# Varying a minibinder against dihydrofolate reductase

Target, dihydrofolate reductase: MKKIIIAAVAENDVIGKDGEIPWHIPKDLQHFKEKTTGHTVVMGRKTFESLPDSFTPLPDRENIVLTRSDFSPKNESVKLANSLDEAWEKAESEKIFIIGGAGIYRQTMSEADKMILTEIHEEYKGDTYFPEFSEENWKEVEREEHREFDFAEYSSN

Starting binder: MSEEIIEKAERVLEDLIEPFGNDPETVRSAIVSYASRVAGDGTKDSKDLLDAVMQAYNKYFFGQ

The predicted pose of the binder on its target:
């Protein structure tokens, strides 16, 4: 079982602004789909609640919402977990992708095995940030370079 | 839903159609990925924008 953080991050660590992303990188959208389809995605409750009903569950992948309180998702296939351990136990895939938000990235970083980051070569003005991480704890194992971004993979030391 | 959100949603859809082509299934899949990235912010405003993107998608491809 692999626990994998997946995120798109600006050069200044911005991941969002005012409920939207300030960049348009179609290759990142395709990359996200290719990595997560057929597997488990774990998200915070705020992230889940910001998705329209027509998108929940995210199609073609198992959806687990990390929340301390009970709520009744409209689609019964959406799973709830009140702890990381419960989320890992409920996951049916060998790959578990942590898709945010920022608080969930921070909460899961010590347990994640990999990070798959789209590292954008520009700074953007934003109000939501990816957590700081140390190269002492994370080793780059793969990088695919493009003009405006890189796809980078990190493995936990 | 405000006219500003509707206009922004139409621009998002145009930006997704250009690189992915005029195939409704491919564009819908791109919208799902976009929604997943935007939802990482975790705000109510992203839900309104994403709803508007789907409305624009249905109108463009199916005349809904």
């Amino acid at each position: 079982m692999k626990k994998i953080i997946i995120a798109a991050v600006a050069e200044n660590d911005v991941i969002g602004k005012d409920g939207e992303i300030p960049w348009h990188i179609p290759k990142d959208l395709q990359h996200f789909k290719e990595k997560t389809t057929g597997h488990t995605v774990v998200m915070g409750r705020k992230t889940f609640e910001s998705l329209p009903d027509s998108f929940t569950p995210l199609p073609d992948r198992e959806n687990i919402v990390l929340t301390r309180s009970d709520f009744s998702p409209k689609n019964e296939s959406v799973k709830l977990a009140n702890s990381l351990d419960e989320a890992w136990e409920k996951a049916e895939s060998e790959k578990i992708f942590i898709i945010g938000g920022a608080g969930i990235y921070r909460q899961t970083m010590s347990e994640a095995d990999k990070m798959i980051l789209t590292e954008i070569h520009e700074e953007y003005k934003g109000d939501t940030y990816f957590p700081e991480f140390s190269e002492e704890n994370w080793k780059e194992v793969e990088r695919e370079e493009h003009r405006e971004f890189d796809f980078a993979e990190y493995s936990s030391n | 839903m405000s006219e500003e959100i509707i206009e922004k949603a139409e621009r998002v859809l145009e930006d997704l159609i250009e690189p992915f082509g005029n195939d409704p299934e491919t564009v819908r899949s791109a919208i799902v990925s976009y929604a997943s990235r935007v939802a990482g912010d975790g705000t109510k405003d992203s839900k309104d924008l994403l709803d508007a993107v789907m409305q624009a998608y249905n109108k463009y491809f199916f005349g809904q």

All structures and binding outcomes here are computed predictions, not measurements.

## Round 1: D41Q

Binder D41, on helix 2, hydrogen-bonds to the backbone of target G19 and lies near the target's acidic D127. The predicted affinity of D41Q is greatly improved, making it the running best.

The glutamine hydrogen-bonds to the backbones of target A8 and I15, while binder T43 gains a hydrogen bond to target D127. Removing charge repulsion while keeping a polar side chain probably explains the gain.

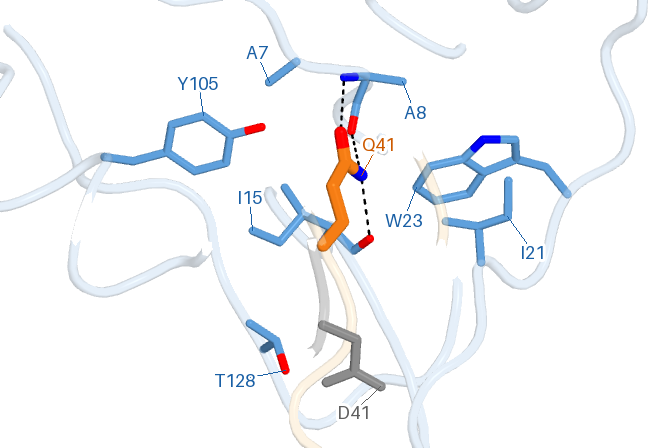
D41Q near target A8, I15 and T128, with the old side chain gray, the new one orange and target residues blue. In every panel, a dashed line is a polar contact in that particular model; the discussion ignores those that don't recur across predictions.

## Round 2: P19D and M54I

Binder P19, on helix 1, rests against target P26; binder M54, on helix 3, meets target P52 and F55. The double variant is predicted to bind more strongly, and both replacements carry forward.

The aspartate adds a hydrogen bond to target H24, although binder D15 loses its own. The isoleucine keeps the methionine's partners. Either replacement could be responsible.

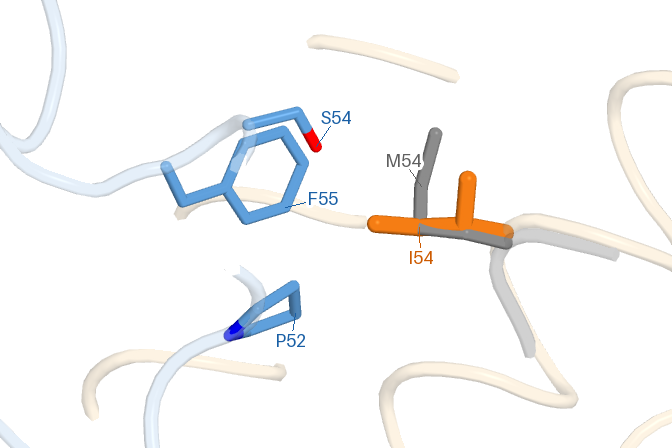
M54I beside target P52, S54 and F55.

## Round 3: V38Y and S46Q

Binder V38, on helix 2, touches target I21, and binder S46, on helix 3, touches target G19. Modelling places V38Y with S46Q far below the running best.

The tyrosine reaches target P22 and the W23 backbone, while the glutamine makes little contact. Contacts with target E20, T47 and F55 are lost elsewhere, suggesting that the added bulk displaces the binder.

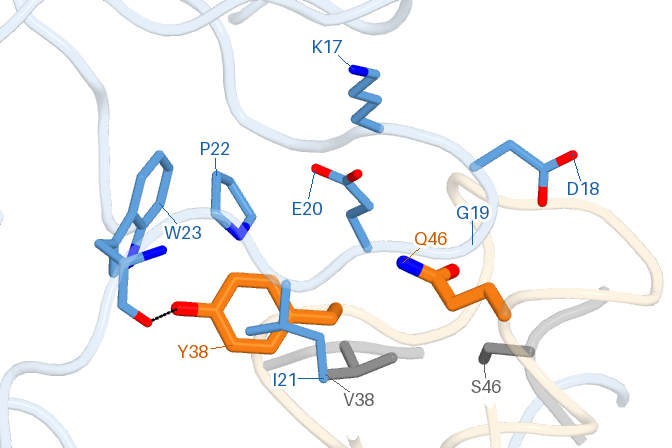
V38Y and S46Q along target K17 to W23.

## Round 4: L50M

Binder L50, on helix 3, lies against target P52. Predicted affinity is reduced with L50M, so leucine stays.

Methionine still meets that proline, and the contacts do not explain the drop. A branched, less flexible side chain may simply fit better.

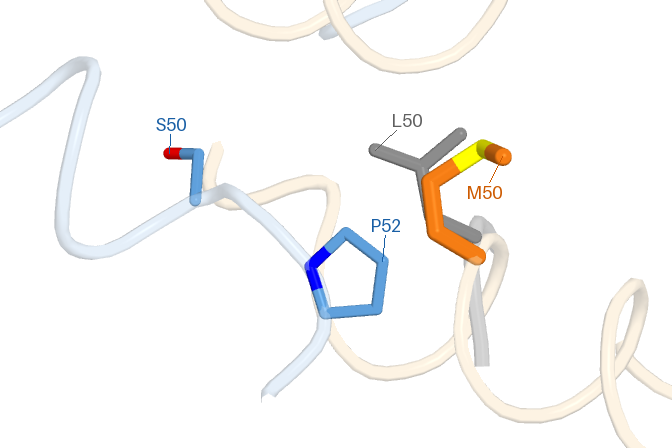
L50M beside target S50 and P52.

## Round 5: S36A

Binder S36, on helix 2, contacts target F32. The S36A variant is expected to bind about as strongly as the running best and is not kept.

Alanine touches both F32 and L58 on the target. The serine hydroxyl appears dispensable among these nonpolar neighbors.

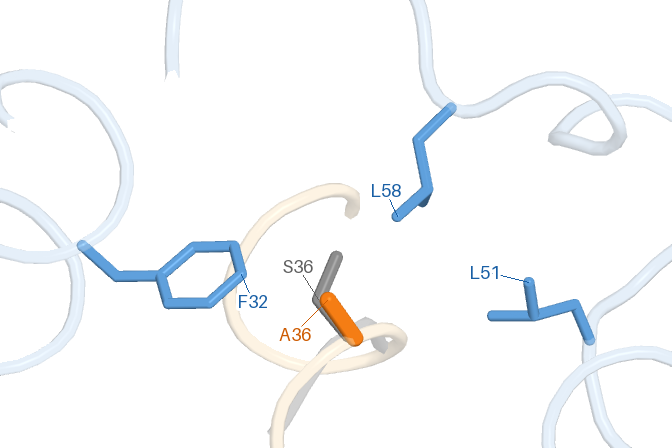
S36A among target F32, L51 and L58.

## Round 6: A39Q and K44R

Binder A39, on helix 2, nestles against target T47, S50 and L51; binder K44, on helix 3, only grazes target S50. The pair is predicted to fall far below the running best.

Neither new side chain makes firm contact, and binder Q41 loses its hydrogen bonds to target A8 and I15. Glutamine may be too large for the alanine's niche, though its effect is not isolated.

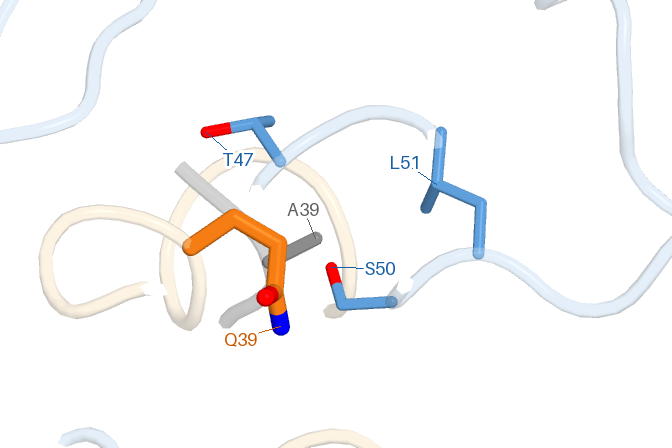
A39Q beside target T47, S50 and L51.

## Round 7: D19A

Binder D19 hydrogen-bonds to target H24 and touches target P26. Computed affinity is essentially unaltered by D19A, and aspartate stays.

Alanine keeps only the proline contact. The hydrogen bond therefore seems to be worth little, hinting that round 2 benefited from M54I or from removing the binder's proline.

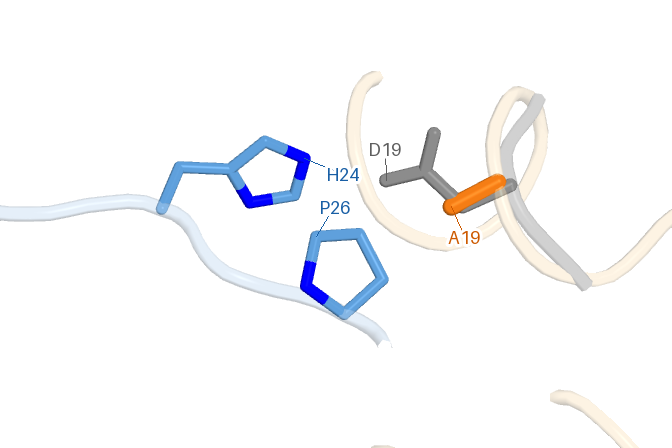
D19A near target H24 and P26.

## Round 8: K8L and R37W

Binder K8, on helix 1, forms a salt bridge with target E20. Binder R37, on helix 2, forms another with target D28 and contacts target A7 and F32. This variant is predicted to bind far less strongly and is dropped.

It cannot be placed reliably on the target, so its contacts are unknown. Removing both salt bridges and introducing a rigid, bulky ring are plausible causes that cannot be separated here.

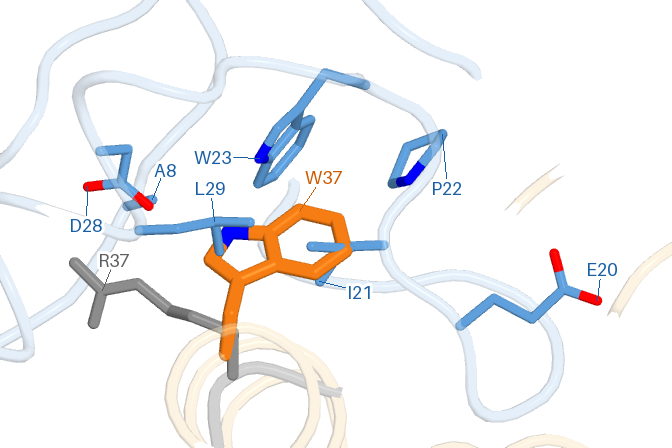
R37W, laid onto the earlier design's pose, near target A8, I21, W23 and D28.

## Round 9: G40A and D45K

Binder G40, on helix 2, lightly brushes target residues including I99, G101 and Y105; binder D45, on helix 3, has no consistent partner. Modelling puts the pair above the running best, and both carry forward.

The lysine forms a salt bridge with target D18, while the alanine makes only slight contact. Charge complementarity and alanine's preference for helices may both help. The gain comes despite binder Q41 losing its bonds to target A8 and I15.

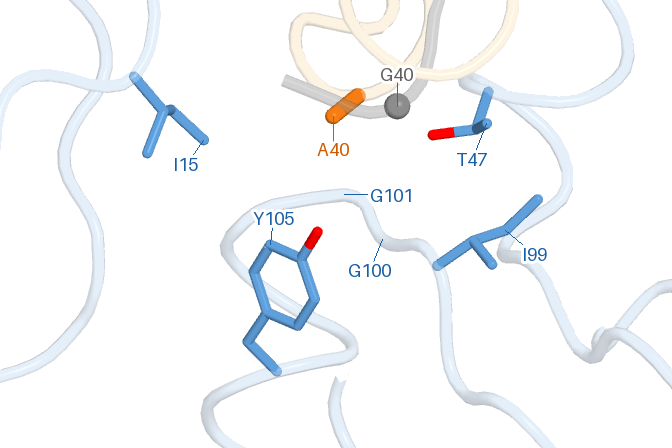
G40A near target I15, T47, I99 and Y105.

## Round 10: I31F and V38L

On binder helix 2, I31 touches target F55 and V38 touches target I21. Expected affinity is lower for the pair, so neither is kept.

Phenylalanine adds target P52 and leucine adds target G19 and E20, but binder A35 loses target F55. As in round 3, enlarging position 38 accompanies a decline, perhaps through crowding.

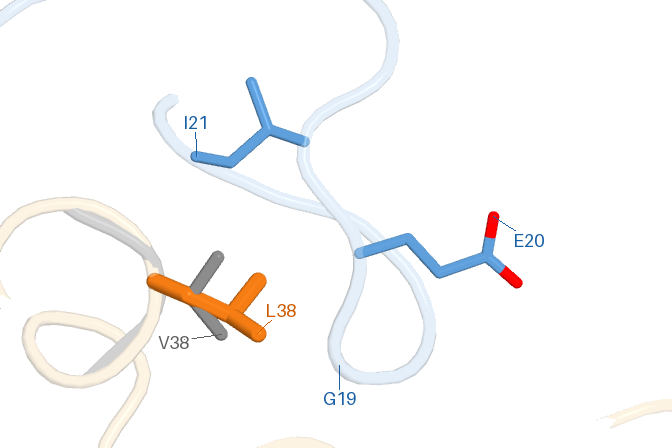
V38L beside target G19, E20 and I21.

## Round 11: S46A

Binder S46 now only skims target G19 and S50. The S46A variant is predicted to bind about as strongly, leaving the running best unchanged.

Alanine settles against target G19. Serine's hydroxyl seems to contribute little, and either small residue appears to fit.

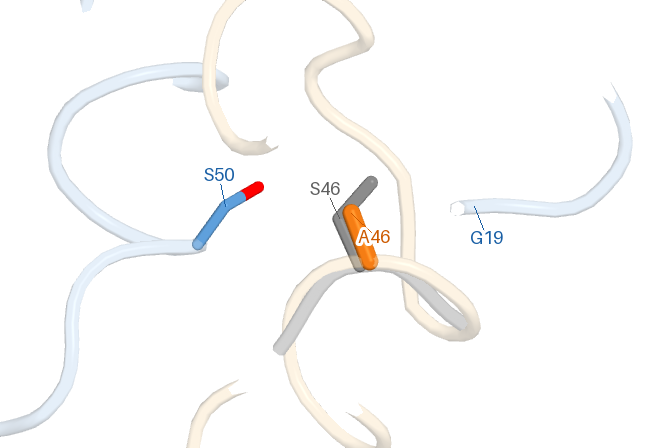
S46A near target G19 and S50.

## Round 12: V32E and S46M

Binder V32, on helix 2, sits against target F55 and P59, while binder S46 has only marginal contacts. Prediction ranks this combination far below the running best.

Glutamate gains a salt bridge with target R61 and methionine touches target G19, but packing against target D18, S50 and F55 is lost elsewhere. Placing a charge on a hydrophobic patch may cost more than the bridge repays; bulk at binder position 46 could also hurt.

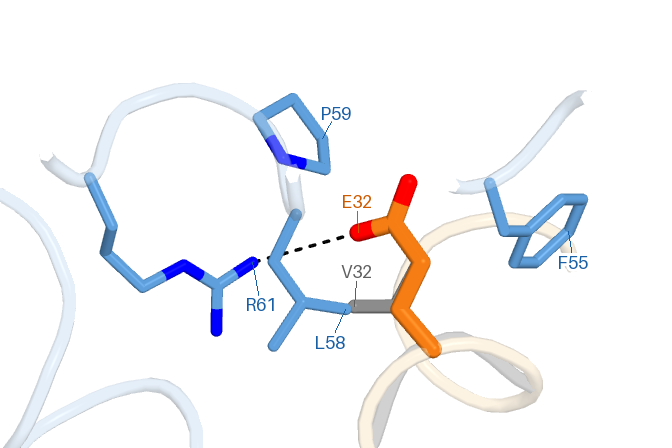
V32E among target F55, P59 and R61.

## Round 13: I31Y and I54V

Binder I31 and I54 both touch target F55, and the latter also meets target P52. Predicted affinity is about unchanged, and neither replacement is kept.

Both new residues contact that target pair. An aromatic residue seems tolerable at binder position 31, casting suspicion on V38L in round 10. Binder A35 again loses target F55, so that loss alone need not be costly.

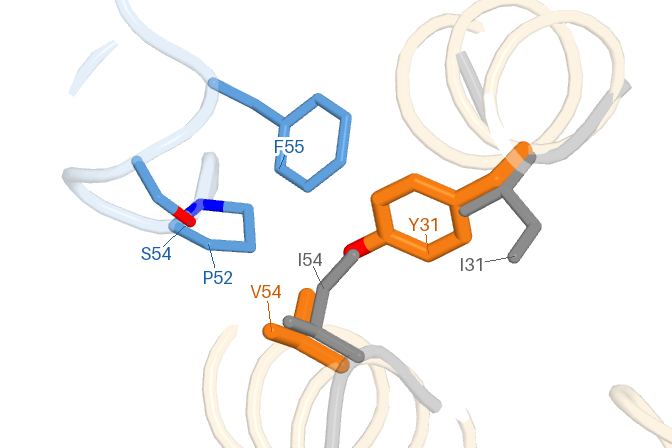
I31Y and I54V around target P52, S54 and F55.

## Round 14: R28Y and I54L

Binder R28, on helix 2, leans on target F55, while binder I54 meets target P52 and F55. This variant is expected to bind about as strongly and is set aside.

Both replacements preserve those contacts, suggesting that this patch accepts several shapes of nonpolar surface.

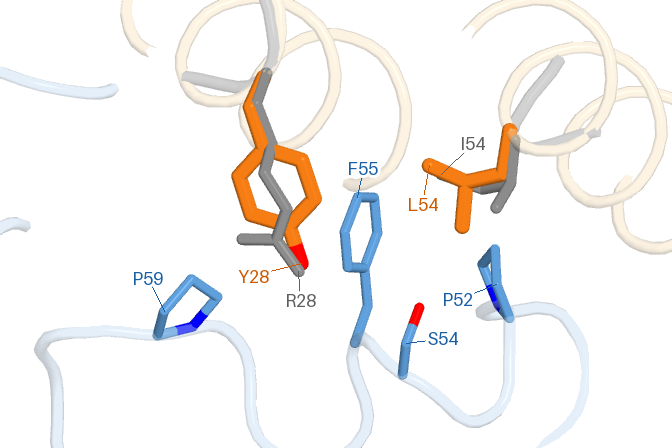
R28Y and I54L near target P52, F55 and P59.

## Round 15: D15S and A30P

Binder D15, on helix 1, contacts target H24; binder A30, on helix 2, just reaches target L29. The pair is modelled as level with the running best, which stays.

Serine largely withdraws from the histidine, while proline rests against the leucine. Proline usually strains a helix, and the contacts do not clearly explain its tolerance here.

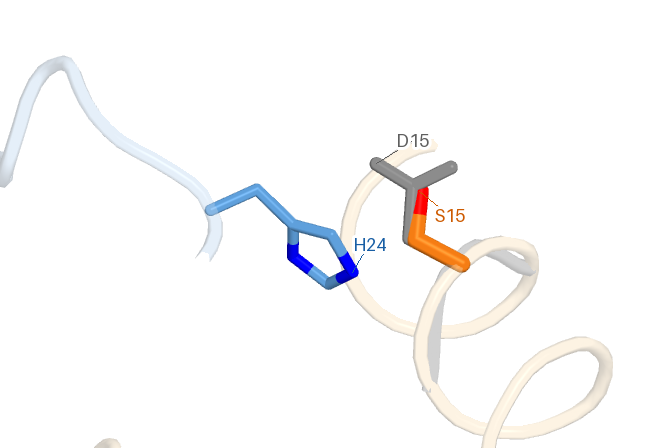
D15S beside target H24.

## Round 16: G42D and S46Y

Binder G42, in a loop, grazes target K46, T47 and S50, and binder S46 grazes target G19 and S50. Computed affinity is severely compromised, so both replacements are dropped.

Aspartate hydrogen-bonds to the backbones of target A102 and G103, and tyrosine meets target D18 and G19, but binder S33 loses target F32. The loop may need glycine's flexibility, or the tyrosine may be too large.

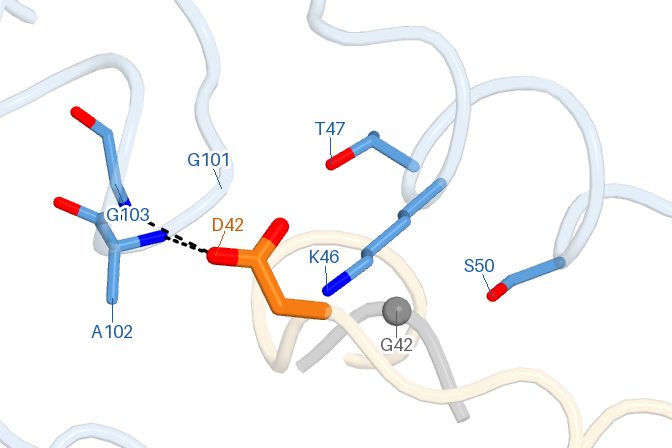
G42D near target K46, T47, A102 and G103.

## Round 17: S33W

Binder S33, on helix 2, hydrogen-bonds to the backbone of target L29 and touches target F32. The S33W variant is predicted to bind far less strongly and is not kept.

Tryptophan reaches target K33 and R61 but forfeits that bond. Binder S29, Y34 and A35 also lose contacts, suggesting that the ring wedges the helix away.

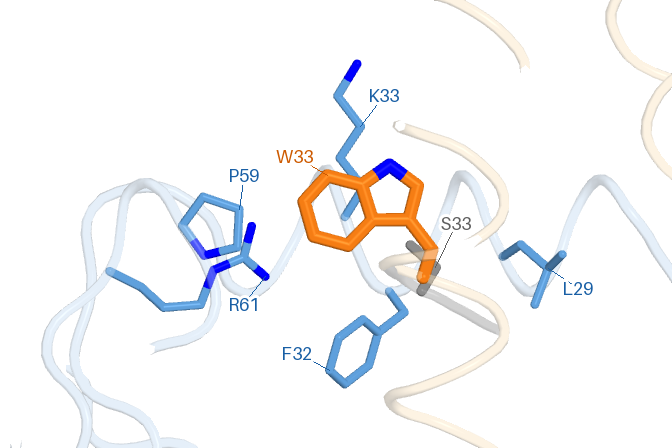
S33W among target L29, F32, K33 and R61.

## What the predictions favor

The best design overall comes from round 9: MSEEIIEKAERVLEDLIEDFGNDPETVRSAIVSYASRVAAQGTKKSKDLLDAVIQAYNKYFFGQ

It carries P19D, G40A, D41Q, D45K and M54I, and is predicted to bind far more strongly than the start.

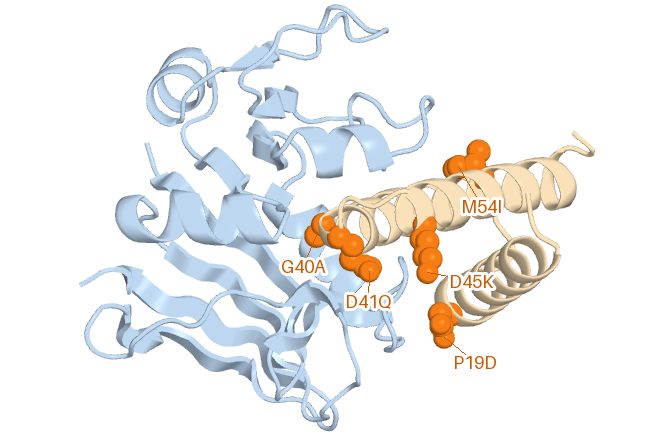
The final complex, with the target pale blue, the binder pale orange and side chains that differ from the start as orange spheres.

Binder helix 2 carries most of the interface. The predictions favor neutral, polar Q41 near target D127, the clearest single gain; in the final model it hydrogen-bonds to the backbones of target K17, G19 and E20. They also favor positive binder residues K8, R37 and K45 opposite target E20, D28 and D18, respectively, although each is tested only in a paired change.

Around target P52, F55 and P59, the models favor nonpolar packing from binder positions 31, 32, 50 and 54. Positions 31 and 54 accept some variety, while 50 prefers leucine to methionine.

Elsewhere, the predictions favor compact binder residues: serine at 33 and, on paired evidence, valine at 38, alanine at 39, glycine at 42 and serine or alanine at 46. They argue against bulk at these sites and acidic residues at 41 and probably 32, even when a replacement offers an extra contact.